# Nanobody design against an IPExxxVDY family protein

The target was an IPExxxVDY family protein from Bacteroidota, or possibly one domain of it.

Target sequence: MHETTAMARKKLISEPLSYPDLGIIGISSQLKDYRLAYHINLTAALSLTRLDDLPVYQEKEGTLPEFPLFAYYECNRRLHFYLIGNSNHTAKLVPAYRQADYFLLTKGPFDPEHLDSLLRTIRKIEGVQLAFNVEGAKVKNLEGIMTDLELHLVGKGV

Starting nanobody (numbered sequentially, like the target): QVQLQESGGGLVQAGGSLRLSCAASAADISGYYFGWYRQAPGKERAAAAAADSSGDTWAADSVKGRFTISRDNAKNTVYLQMNSLKPEDTAVYYCAALDDDDPREIYWGQGTQVTVSS

Folding the sequences together gives this model.
Amino acid sequence: MHETTAMARKKLISEPLSYPDLGIIGISSQLKDYRLAYHINLTAALSLTRLDDLPVYQEKEGTLPEFPLFAYYECNRRLHFYLIGNSNHTAKLVPAYRQADYFLLTKGPFDPEHLDSLLRTIRKIEGVQLAFNVEGAKVKNLEGIMTDLELHLVGKGV
Amino acid sequence: QVQLQESGGGLVQAGGSLRLSCAASAADISGYYFGWYRQAPGKERAAAAAADSSGDTWAADSVKGRFTISRDNAKNTVYLQMNSLKPEDTAVYYCAALDDDDPREIYWGQGTQVTVSS
Repeated sequence: MHETTAMARKKLISEPLSYPDLGIIGISSQLKDYRLAYHINLTAALSLTRLDDLPVYQEKEGTLPEFPLFAYYECNRRLHFYLIGNSNHTAKLVPAYRQADYFLLTKGPFDPEHLDSLLRTIRKIEGVQLAFNVEGAKVKNLEGIMTDLELHLVGKGV
Repeated sequence: QVQLQESGGGLVQAGGSLRLSCAASAADISGYYFGWYRQAPGKERAAAAAADSSGDTWAADSVKGRFTISRDNAKNTVYLQMNSLKPEDTAVYYCAALDDDDPREIYWGQGTQVTVSS
């Protein structure tokens, strides 16, 4: 009983540091956000729709910059898709990935072959210069970003 | 840190062929994504062809069937075979590399000029 309880506590503590159901694709593109979303929708058969810009608290700067946000839920796969801009004139969402202008996030049942297929599809878009996988562990403020995203989406159905 | 040097550009008549080379200074390029990009006068740099670390390749619609990217990991070299060249292919061609395991840096070559005369 003690060992089971201790393992349950360790599992609960470690889960906030892990996002096993999250895929992240960095995208380098000079396309405007609505044009990139259009091309992603066309080539990957998604229906990303613009939402209110995503406010993300940046603790070091003490600011709450807002970033472009598009969302889509694919019920057949139970996958959420979010396209988020990395820049807003004055701030970067993830400064360590300066070559990324956007991030496409997938959240839901993990399928690495689907994520890889999505990456290859995005790489073929004429206005996309580069696309690449981003390991969540290398995004310093991933937990803060995901918390702010979840709060922003409350009551919006996506 | 990867340094890239393109070679093989030049003047060629329409319908001709060229092979571009991109020599990389890395000890092992097997984990890298490579792309060939081109920039025509007055236009933005655009992707022409790419090869990922698993060996899969891609080419833009405008060059599909005519351009083929390949890589020789033993020689740390990436190639672009350009066949059936058209005047529209005239551009500076750049090689770029990205570590698929740590994609925070993009490494660019200095470019090589390709001129296709009609």

All structures and outcomes described here were predicted by computation, and none was measured in an experiment.

## CDR2 and the middle of CDR3

The first variant combined S54I in CDR2 with P103R in CDR3, and it underperformed the starting design in silico. Binder Ser54 had only grazed target Arg120, whereas Pro103 had rested against target Tyr97 and Phe132 and formed a backbone hydrogen bond with Gln99. The variant could not be placed reliably on the target. Replacing a rigid ring with a flexible, charged chain beside aromatic residues may have been costly, although neither mutation was tested alone.

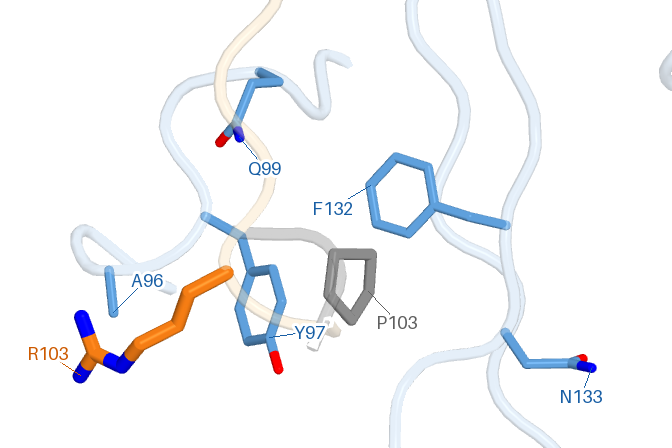
P103R near target Tyr97, Gln99 and Phe132, with the old side chain in gray, the new one in orange and target residues in blue. These views use one predicted model apiece and draw its polar contacts as dashes; the text follows the consensus of the predictions, so the two can differ.

With R104N and E105L, the predicted effect was also negative. Binder Arg104 had lain against target Ala96 and Tyr97, while Glu105 had only brushed Arg98 and Gln99. No dependable binding mode emerged. Asparagine may have been too short to cover the surface that arginine reached, but the leucine could also have contributed.

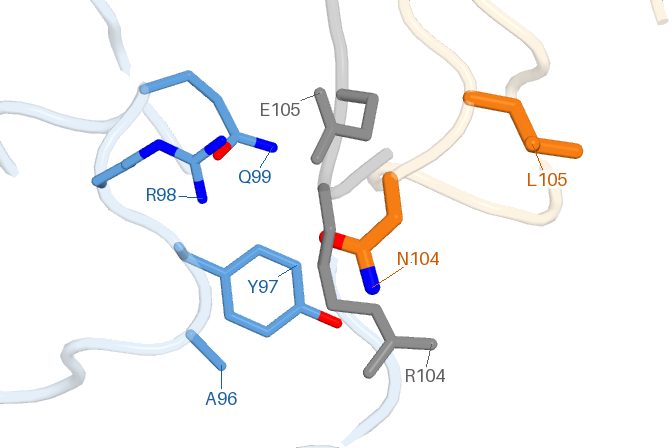
R104N and E105L beside target Ala96, Tyr97, Arg98 and Gln99.

The single mutation W58R lowered predicted affinity. Trp58 in CDR2 had leaned against target Arg123 and Lys124, and without it the position of the nanobody became uncertain. Arginine probably suited this site poorly because it removed a broad aromatic face and brought positive charge to an already basic patch.

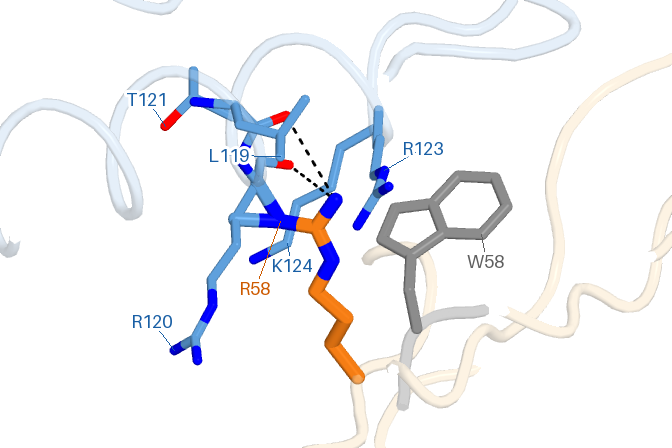
W58R near target Arg120, Arg123 and Lys124.

## The acidic stretch of CDR3

D101S left predicted affinity essentially unchanged. Binder Asp101 had formed a hydrogen bond to target Lys138 through its backbone, and serine preserved it, which suggested that the carboxylate added little. The variant was not adopted.

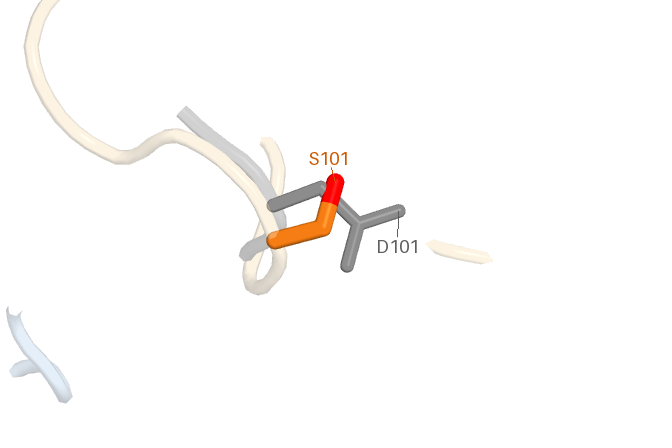
D101S, with no target residue close enough to be drawn.

Pairing D101G with R104I had a negative predicted effect. The resulting complex was too uncertain to show what became of the backbone bond to target Lys138 or of the contacts with Ala96 and Tyr97. Since serine had been tolerated at binder position 101, loss of the charge there was an unlikely cause. Added flexibility from glycine or the shorter, branched isoleucine offered more plausible explanations.

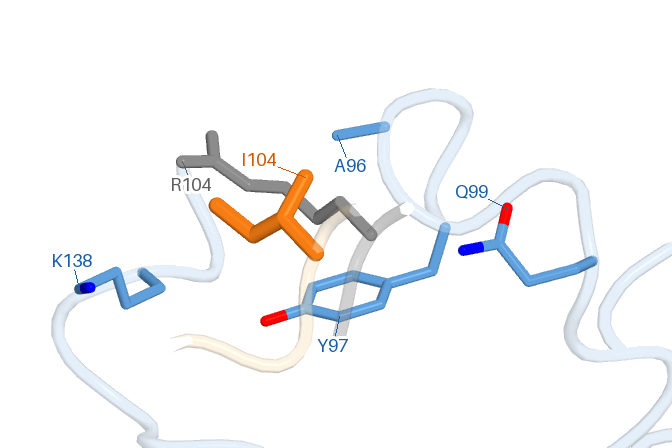
R104I near target Ala96, Tyr97, Gln99 and Lys138.

Predicted affinity rose sharply with D100E. Binder Asp100 and its replacement both formed a salt bridge with target Arg123, so the type of contact did not explain the size of the gain. The extra methylene of glutamate may have let the charges meet with less strain on the loop. This variant became the best design so far.

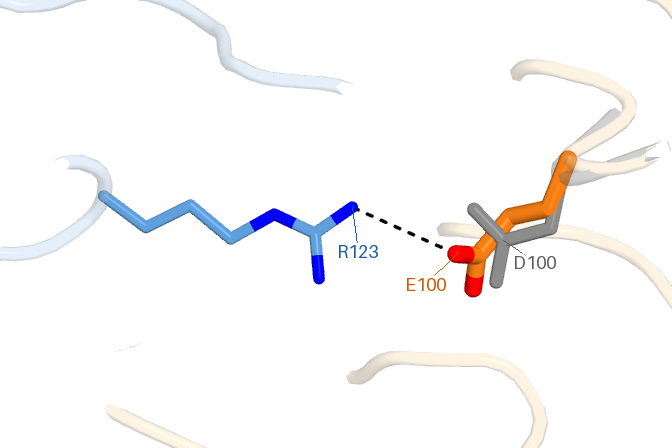
D100E beside target Arg123.

## The target strand and its flanking loops

A variant carrying D52Y and E105W outperformed the D100E design in silico. In that design, binder Asp52 had formed a salt bridge with target Arg123, having paired with Arg120 at the start. Tyr52 instead lay against Arg123 and Leu130 and hydrogen bonded to the backbone of Ala131. Trp105, like the glutamate before it, made only marginal contact with target Gln99.

Neighboring contacts also rearranged. Binder Tyr33 left target Arg123 and gained a hydrogen bond to the Gln129 backbone, while Tyr37 lost its hold on Gln129, and Ala47 and Trp58 settled against that residue. Tyrosine, offering both a ring and a hydroxyl to the target strand, seemed the likelier source of the gain, though it was not isolated. Both mutations were carried forward.

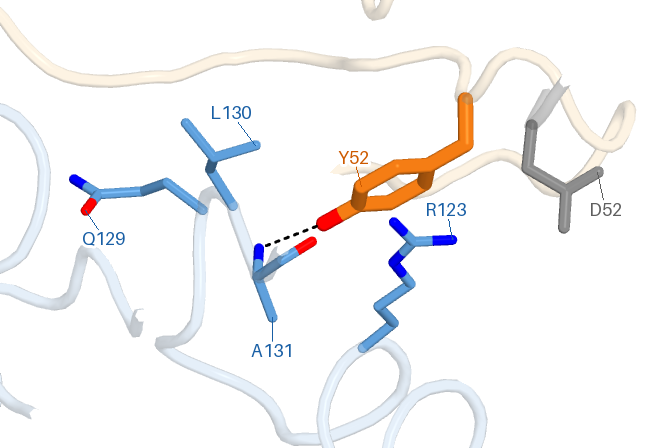
D52Y near target Arg123, Gln129, Leu130 and Ala131.

Adding A59R and W105A raised predicted affinity again. Binder position 59 only skimmed target Glu126 before and after the change, as position 105 did with Gln99, so the contacts gave no clear reason. Arginine may have added some long-range attraction to Glu126, or alanine may have removed unproductive bulk. The pair was retained in the best design so far.

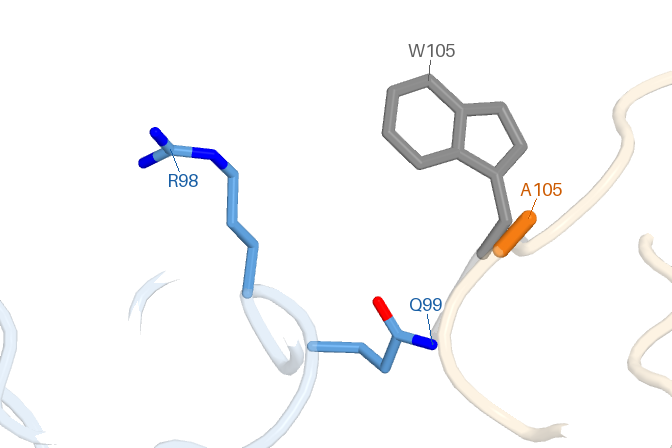
W105A beside target Arg98 and Gln99.

The predicted effect of W58V with D102W was strongly negative. By this stage binder Trp58 was hydrogen bonded to the backbone of target Ile125, Glu126 and Val128 and nestled against Glu126, Val128 and Gln129. Valine kept none of this and made only slight contact with Arg123. In CDR3, Trp102 replaced the salt bridge between Asp102 and target Lys138 with simple packing. Binder Arg104 no longer sat near the like charge of Lys138, but any relief was evidently outweighed by one or both losses.

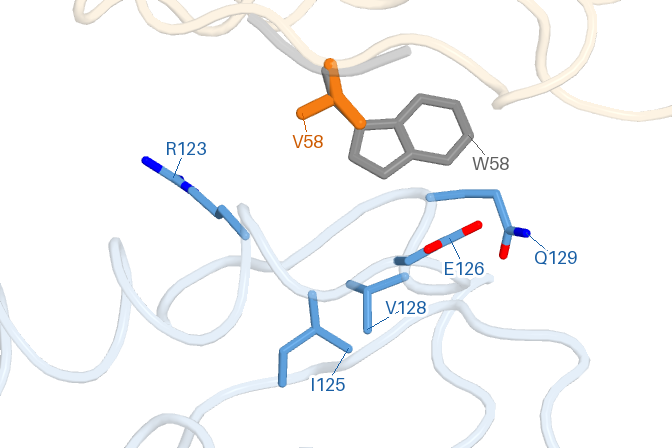
W58V near target Arg123, Ile125, Glu126, Val128 and Gln129.

R104I together with A105E underperformed the best design so far by a wide margin in silico. Binder Ile104 still met target Tyr97 and removed the positive charge near Lys138, but it no longer reached Ala96. Glu105 remained at the fringe of target Gln99, as alanine had been. The reach of arginine may have mattered more than its unfavorable charge, although a cost from the glutamate could not be excluded.

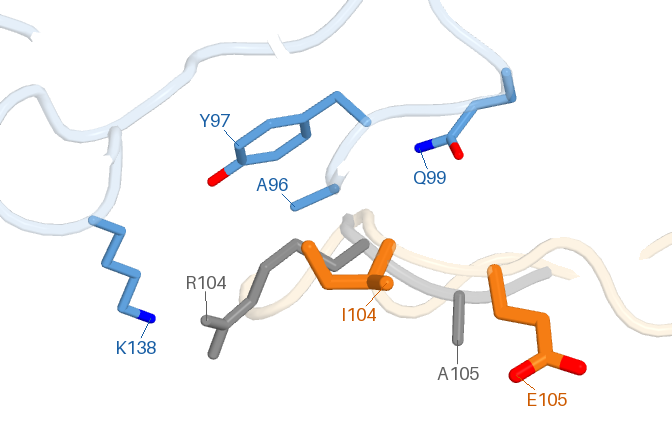
R104I and A105E near target Ala96, Tyr97, Gln99 and Lys138.

Predicted affinity fell steeply when the reversion Y52D was combined with L98Y. Binder Asp52 formed a salt bridge with target Arg120 and gave up the contacts of tyrosine. Position 98, where leucine had touched target Gln99, took over a similar role: Tyr98 hydrogen bonded to Arg123 and the Ala131 backbone and lay against Leu130 and Phe132.

The nanobody also shifted on the target. Its Tyr33 moved from the Gln129 backbone and Leu130 to Arg123, and Ala47 lost Gln129, to which Tyr37 and Arg45 now hydrogen bonded. Similar contacts made from a different loop apparently could not replace the arrangement around Tyr52.

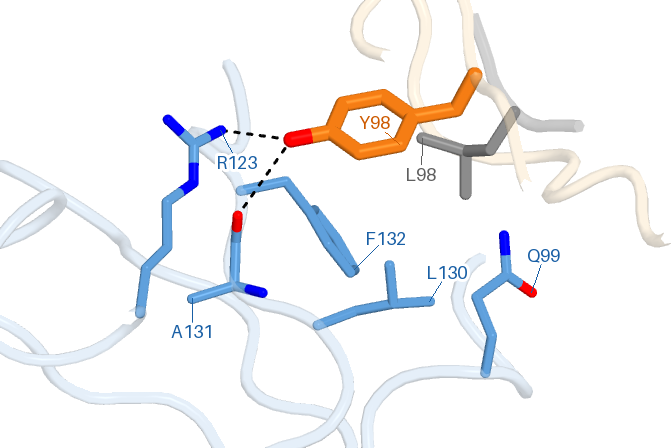
L98Y near target Gln99, Arg123, Leu130, Ala131 and Phe132.

Y52W with W58N likewise had a large negative predicted effect. Binder Trp52 kept contact with target Leu130 but lost Arg123 and the hydrogen bond to Ala131, consistent with the missing hydroxyl. Asn58 made no lasting contact with the target. As the binder moved, its Ala47 lost target Gln129 and its Asp61 lost a backbone hydrogen bond to Glu126, while Asp101 regained one to Lys138. Either mutation could have accounted for the decline.

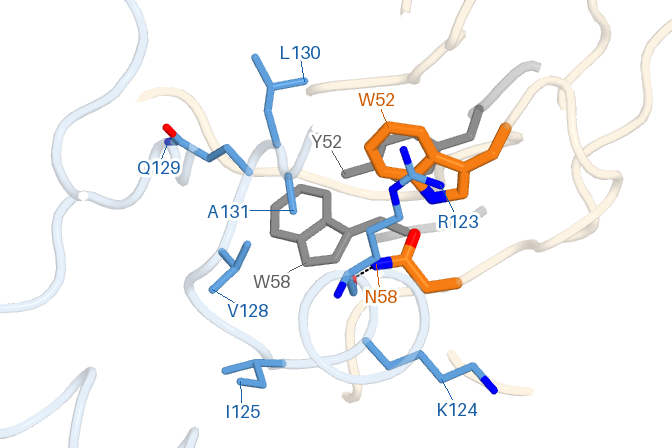
W58N and Y52W near target Arg123, Ile125, Val128, Gln129, Leu130 and Ala131.

## The aromatic patch at target Tyr97 and Phe132

On its own, P103Q caused a large fall in predicted affinity. Binder Pro103 had still been seated against target Tyr97 and Phe132, with its backbone bonded to Gln99, and the glutamine variant gave no trustworthy placement. Proline probably supplied both a compact nonpolar surface and a restrained loop shape.

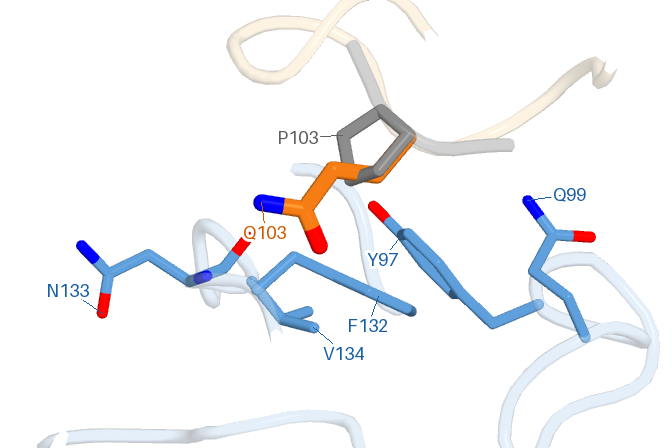
P103Q, laid onto the earlier design's pose, near target Tyr97, Gln99 and Phe132.

The combination of P103M and A105H fell far short of the best design so far in silico. Binder Met103 preserved the backbone bond to target Gln99 and the contact with Phe132, but exchanged Tyr97 for Leu130. His105 lost even the faint contact that alanine had made with Gln99. Elsewhere, binder Asp101 gained a backbone bond to target Lys138, but Trp58 lost its bond to Ile125 and its packing against Glu126, and Asp61 lost its bond to Glu126. Hydrophobicity alone seemed insufficient at position 103, though histidine may have shared the cost.

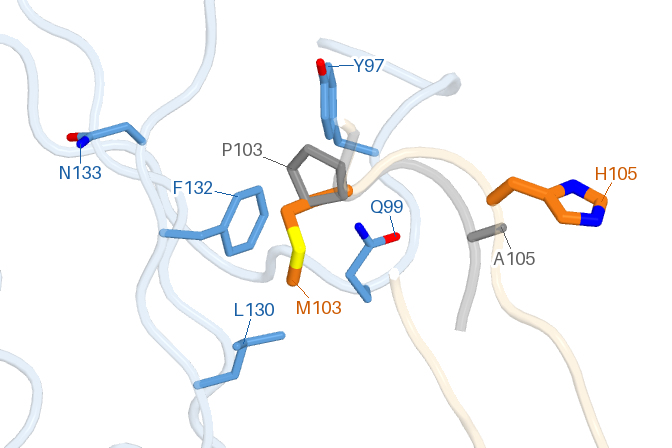
P103M and A105H near target Tyr97, Gln99, Leu130 and Phe132.

For Y52S with P103S, the predicted effect was strongly negative. The mutations removed the binder rings that had met target Arg123 and Leu130 at one site and Tyr97 and Phe132 at the other, and the binding mode was left unresolved. Serine was probably too small to stand in for them, but the separate contributions remained unknown.

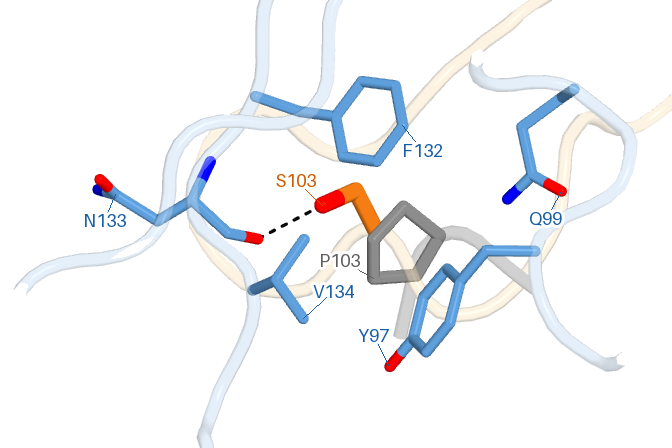
P103S near target Tyr97, Gln99 and Phe132.

## The interface as a whole

The best design overall carried D52Y, A59R, D100E and E105A. It greatly outperformed the starting nanobody in silico, and its interface was predicted with confidence.

Final sequence: QVQLQESGGGLVQAGGSLRLSCAASAADISGYYFGWYRQAPGKERAAAAAAYSSGDTWRADSVKGRFTISRDNAKNTVYLQMNSLKPEDTAVYYCAALDEDDPRAIYWGQGTQVTVSS

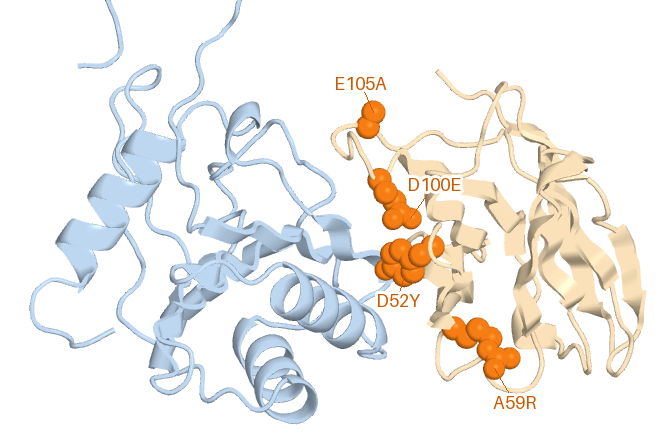
The final complex, with the target in pale blue, the binder in pale orange and side chains that differ from the start as orange spheres.

The predictions favored a binder that engaged the target backbone from Ile125 to Ala131 with aromatic side chains able to hydrogen bond. Binder Trp58 served the loop, while Tyr33 and Tyr52 bonded to the strand and covered Leu130, with framework Ala47 and Asp61 in support. In CDR3, they favored glutamate over aspartate at position 100 opposite target Arg123, and proline at 103 against Tyr97 and Phe132. Less directly, they supported an acid at 102 for target Lys138, a long side chain at 104 for Ala96 and Tyr97, and keeping Leu98.

Binder position 101 tolerated serine in the starting design, and the peripheral Arg59 and Ala105 were favored only as a pair. The changes to avoid were replacements of Trp58 or Pro103, each predicted to be harmful even alone. Variants that replaced Tyr52 or Arg104 also consistently underperformed in silico, although always in company with another mutation.